# Side-chain swaps in a minibinder against a bacterial aldolase

The target was a putative bacterial 4-hydroxy-4-methyl-2-oxoglutarate aldolase, and the binder was a 68-residue helical miniprotein.

Target sequence: MSFEKYRARLEKLSSTNIADALDTYGLKGATYGIRPIWEGAGKIVGEAVTVKITAAGLTKGKNHLGVKAIDLAKPGDVIIIDNGGRLDTSCWGGILANGAKMKGINGVVIDGACRDVDDYVDIKFPVYSRGAVVATARGRIMEEATNVMIQFAGVQVRPGDIVFGDRSGVVVIPREKLEEVVVKAEELYEKEEAMVAEIRAGKSMLEVDNKYSYEKMLNK

Starting binder sequence: VDFEALTPKELTEEIARLMRRNQRLKDRLANEADDLSDAEYEAITQEVKALSVALWEGFKQWLHIKFN

A model of the two together, with the target as the first chain:
């Protein structure tokens, strides 16, 4: 099944449905501290193109930070950046966001900081990060590698893994587990919808909770 | 299109032209899907992807000019 069929299914889900599904399989994919940097950034879903960043030093970077990731990415991909959670320098800005938008990249998620947030708003480009700072990457950090395995907010991420973001944060699905995680997340979503519908219809929360716990016991 | 052959003004204008073309096609996919055959929809989708690649190439040339 092509990724595009999973994209449509994932877009109907929440990050919490997916995180709970990952927990069912003992998979670590839930990150922390990463949020949309602007209100209308919206949900993102895509295959990962990874960037590993390191501190500036005697070894100099070969490329303008982030350009290689955009070059490698396909339309619809998500760029995911490991800057070790640093908040003292940006690793993404308005120029890169414009380039990524032109390429059709669905968004960028950053374990670190970004700048030029007004530019993202103007072009409606989704950016997720730990925050915004004004300081440039120049002289402070460099791109170590692109499209390699990274650690992103405590989660192992490989090129081609699935990145999902919404207002609650970012969750990553290992590519090999995509079908089973999506199927389970859909089951959890449907159960949650049924419970909420009964509560909205006036049933007590205790009564609803008991009903769905009892039914789960019968389905052993 | 040979982006390296364009002056900076011509490059900016060509990028803007391609952006408008790509946006019109994206709007057709979003707003007119019921009026398109499956073949027409797929052809427009592929053109949007090709324009996105071309736009990135034009933007890379723009970056080269600005920072060299």

The site comprised helical target residues V67, I70, D71, I95, N98, G99, M102 and K103, bordered by loop residues P75 and G104. The binder faced it mainly through helix 2. All structures and binding effects were computed, not measured. Each candidate was built on and compared with the template, the best design up to that point.

## 1. V53→D

V53, on binder helix 2, only grazed target K103. The swap gave a predicted loss, and the candidate could not be placed reliably on the target. A carboxylate may be costly to desolvate here, even near a lysine.

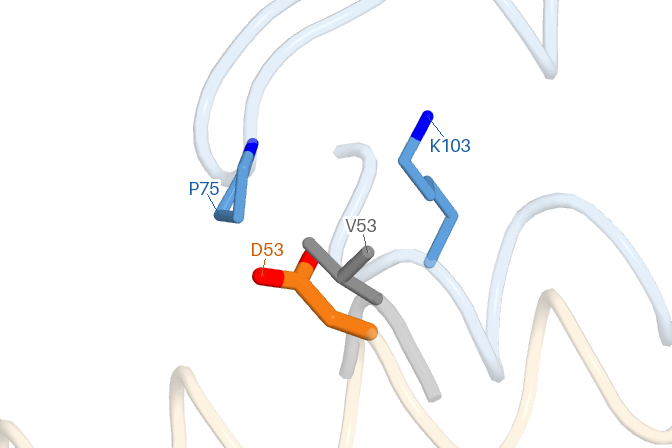
V53→D near target P75 and K103, with the old side chain gray, the new one orange and target residues blue. Each close-up shows one of several predicted models, with close polar atoms joined by dashes; the description keeps to bonds found in a majority of the models.

## 2. M19→Q

M19, on binder helix 1, made marginal contact with target M102. Glutamine was favored by the calculation and entered the template. Its contact with M102 was equally marginal, so packing did not explain the gain; a polar amide may suit this peripheral position.

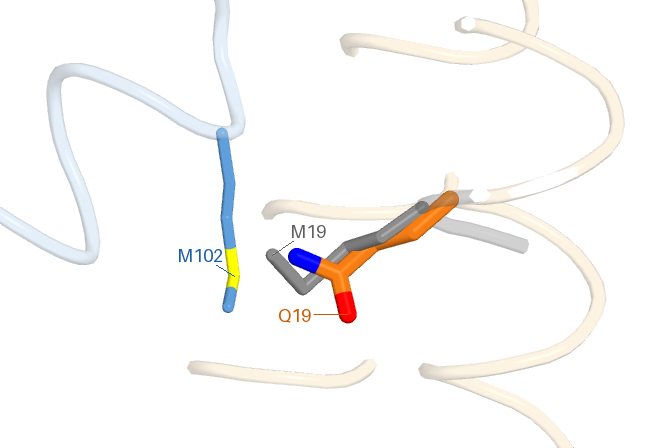
M19→Q beside target M102.

## 3. K49→E and E57→Q

On helix 2, binder K49 rested against target P75, while E57 lay near the like-charged target D71. The candidate scored below the template. Q57 removed the charge conflict but only brushed D71, and E49 kept little contact with P75. Lost packing may have outweighed the electrostatic relief, although neither swap was tested alone.

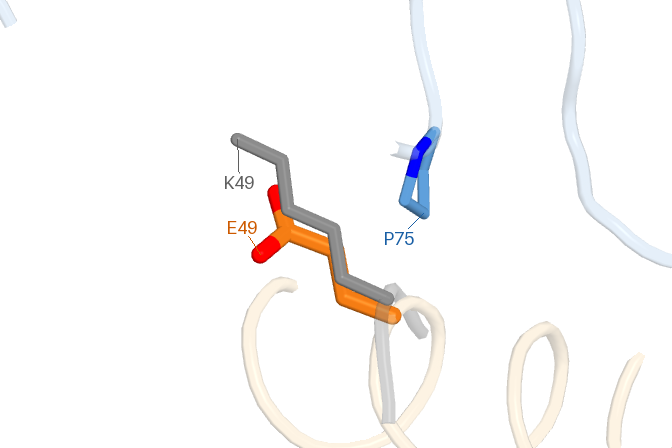
K49→E beside target P75.

## 4. S52→N

Binder S52, on helix 2, lay against target K103. The predicted effect of asparagine was negative. N52 reached target G104 as well as K103 but formed no hydrogen bond, suggesting that its amide was partly buried without a partner.

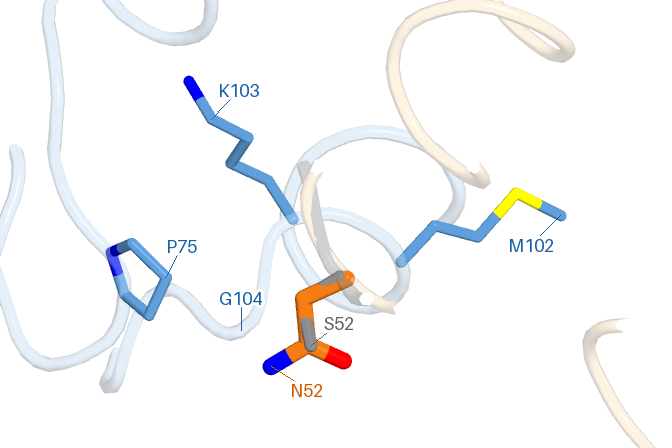
S52→N with target P75, M102, K103 and G104.

## 5. F59→I

The ring of binder F59, on helix 2, covered target I95, N98, G99 and M102. Isoleucine was predicted to impair binding severely, and no dependable binding geometry emerged. Although hydrophobic, this shorter, branched side chain probably could not replace a flat ring over the space left by the target glycine.

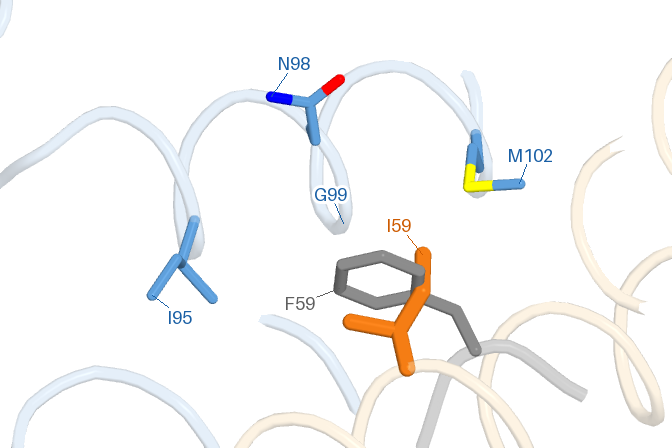
F59→I with target I95, N98, G99 and M102.

## 6. D35→K and L63→M

Binder D35, on helix 1, had no persistent target contact, and L63, on helix 2, touched target I95. The pair produced a predicted gain, and both swaps were carried forward. K35 likewise made no lasting contact, whereas M63 kept I95 and added target H64. Binder I15 also gained contact with target M102. The longer reach of methionine was a plausible cause, but an effect of the charge reversal could not be excluded.

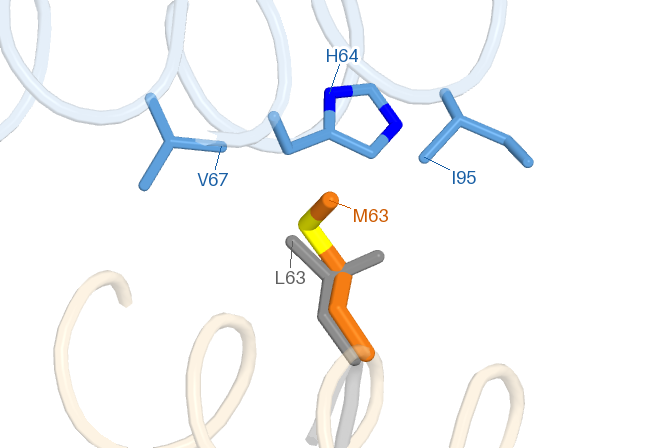
L63→M with target H64, V67 and I95.

## 7. S52→H

The small binder residue S52 contacted only target K103. Histidine was predicted to improve binding, and this candidate became the template. H52 sat against target P75, K103 and G104 and hydrogen-bonded to the backbone of M102 and G104. Backbone groups at a helix end often lack partners, and the imidazole appeared to supply one. This seemingly outweighed two lost contacts, binder K60 with target V67 and binder M63 with target H64.

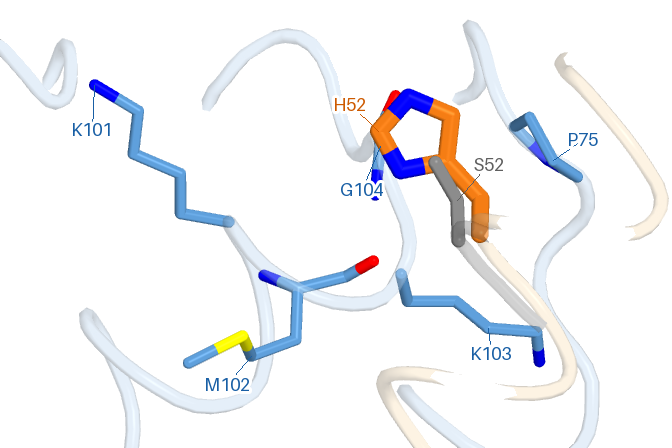
S52→H with target P75 and K101 through G104.

## 8. I15→M and H52→S

Binder I15, on helix 1, touched target M102, while H52 bonded to the backbone of target M102 and G104. Together the swaps caused a large predicted loss. M15 still met M102, but S52 kept only target K103 and made neither hydrogen bond. Binder Q19 lost M102, and packing against target D71 shifted from binder W56 to K60. The missing hydrogen bonds probably contributed, though M15 may also have disturbed the fit.

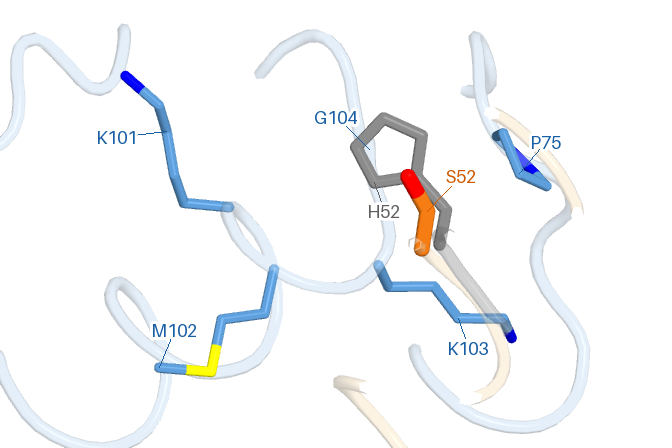
H52→S with target P75 and K101 through G104.

## 9. W56→Q

Binder W56, on helix 2, spanned target V67, I70, D71, G99 and K103 and hydrogen-bonded to D71. The calculation strongly disfavored glutamine and gave no trustworthy placement. An amide can donate a hydrogen bond, but it presumably lacked the broad surface with which the indole bridged both helical segments of the site.

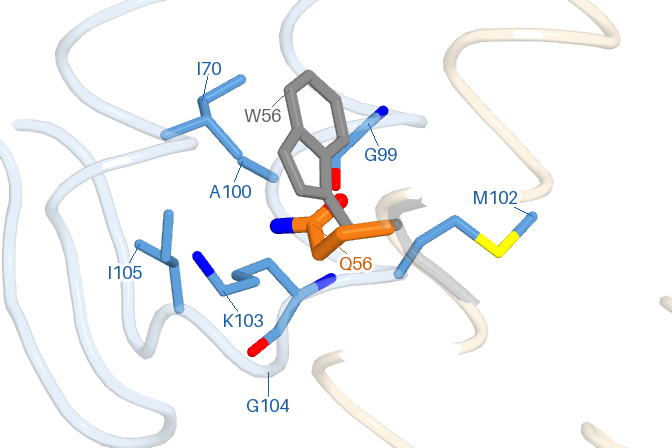
W56→Q overlaid on the template's pose, with target residues including I70, G99, M102 and K103.

## 10. T12→V and H52→S

Binder T12, on helix 1, made no consistent target contact, whereas H52 engaged target P75 and M102 through G104. This candidate scored below the template. V12 gained no stable contact, and S52 again retained only K103. Binder M63 regained target H64, while Q19 lost target M102. Two predicted losses sharing H52→S pointed to removal of the histidine as a common cause, consistent with candidate 7.

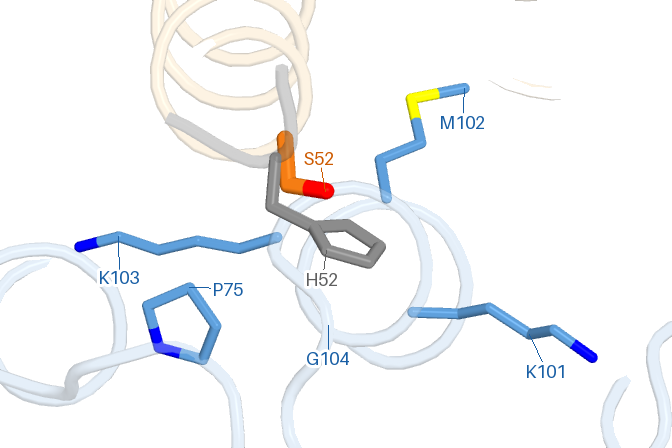
H52→S beside target P75 and K101 through G104.

## 11. H52→Y

Binder H52 combined contacts to target P75, K103 and G104 with hydrogen bonds to the target backbone. Tyrosine had a negative predicted effect. Y52 touched the same residues without those bonds, and binder K49 lost its contact with P75. An aromatic ring alone therefore seemed insufficient to match histidine.

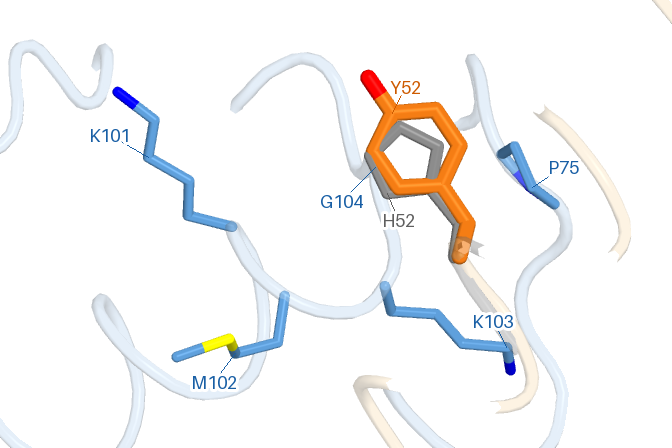
H52→Y with target P75 and K101 through G104.

## 12. H52→W

The imidazole of binder H52 lay between target P75 and the helix end around K103. With tryptophan, the candidate scored far below the template, and its position on the target was uncertain. The indole was probably too bulky for this corner.

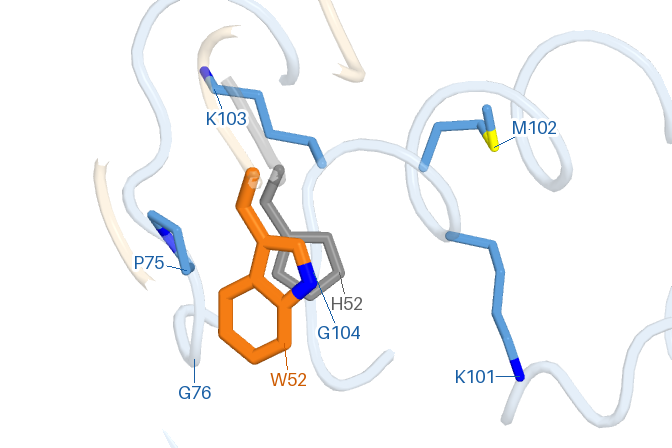
H52→W with target P75, G76 and K101 through G104.

## 13. F59→M

Binder F59 lay across target I95, N98, G99 and M102. A large predicted loss followed the swap to methionine. M59 retained only M102, and binder Q19 lost its own contact with that residue. As with isoleucine, a nonaromatic side chain appeared unable to cover the patch.

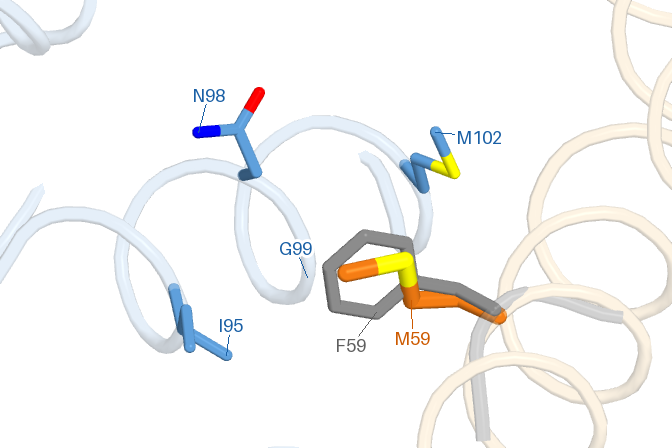
F59→M with target I95, N98, G99 and M102.

## 14. F59→Y

This swap added a hydroxyl to the binder ring that covered target I95, N98, G99 and M102. The predicted effect was roughly neutral, and the template kept F59. Y59 lay against N98, G99 and M102 and hydrogen-bonded to the backbone of I95. The retained ring likely preserved the fit, while the new bond may only have repaid the cost of desolvating the hydroxyl.

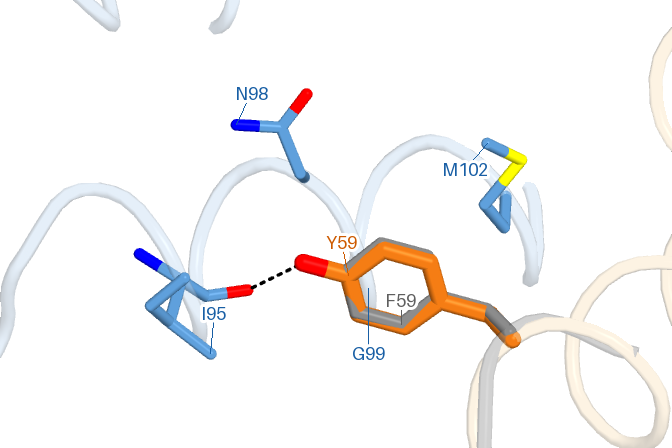
F59→Y with target I95, N98, G99 and M102.

## 15. L55→Y and K60→R

On helix 2, binder L55 leaned on target M102, and K60 formed a salt bridge with target D71. The pair was heavily disfavored by the calculation, which yielded no reliable complex. Because arginine preserves the positive charge, crowding by tyrosine seemed the likelier cause, but the swaps were not separated.

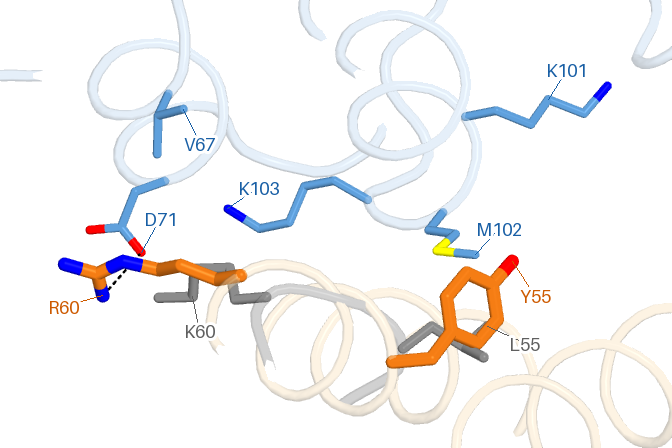
L55→Y and K60→R with target V67, D71 and K101 through K103.

## 16. W56→K

Binder W56 contacted target V67, I70, G99 and K103 and donated a hydrogen bond to D71. Lysine was predicted to impair binding greatly, leaving the bound arrangement unresolved. Although it could in principle pair with D71, it probably shared glutamine's inability to replace the indole's packing.

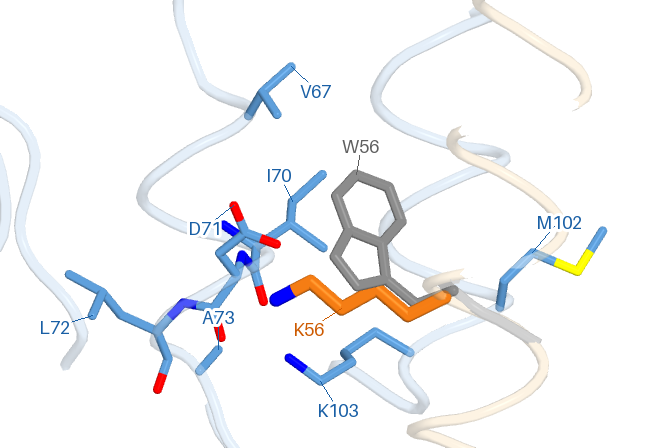
W56→K overlaid on the template's pose, with target residues including V67, I70, D71 and K103.

## Final design and target preferences

Candidate 7, carrying M19→Q, D35→K, S52→H and L63→M, was the best overall. It scored far above the starting binder, and its interface was predicted with confidence.

Final binder sequence: VDFEALTPKELTEEIARLQRRNQRLKDRLANEADKLSDAEYEAITQEVKALHVALWEGFKQWMHIKFN

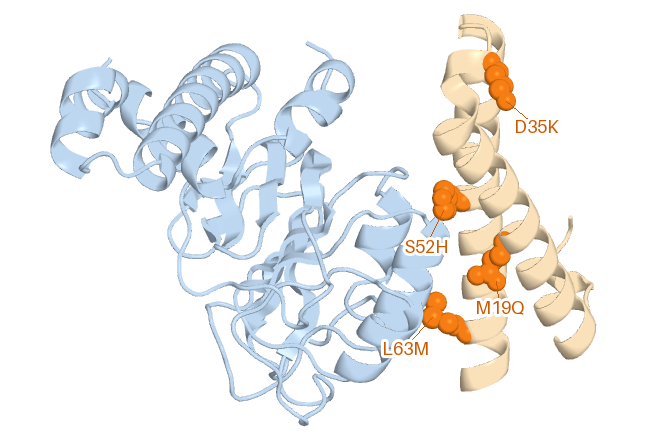
The final complex, with the target pale blue, the binder pale orange and side chains that differ from the start as orange spheres.

The predictions favored an interface carried by three rings on binder helix 2. Position 56 preferred tryptophan, which bridged the site and bonded to target D71. Position 59 accepted phenylalanine or tyrosine over target G99. Position 52 preferred histidine, the only residue tried there that was modelled with hydrogen bonds to the target backbone.

Around these, the favored binder placed I15, Q19 and L55 against target M102, K49 against P75, M63 against I95 and K60 in a salt bridge with D71. Apart from Q19, these supporting positions were varied only in pairs, so their individual preferences were less certain.

The calculations argued against nonaromatic replacements at binder positions 56 and 59, serine, asparagine or larger rings at 52, and aspartate at 53. They also disfavored K49→E with E57→Q and, more strongly, L55→Y with K60→R.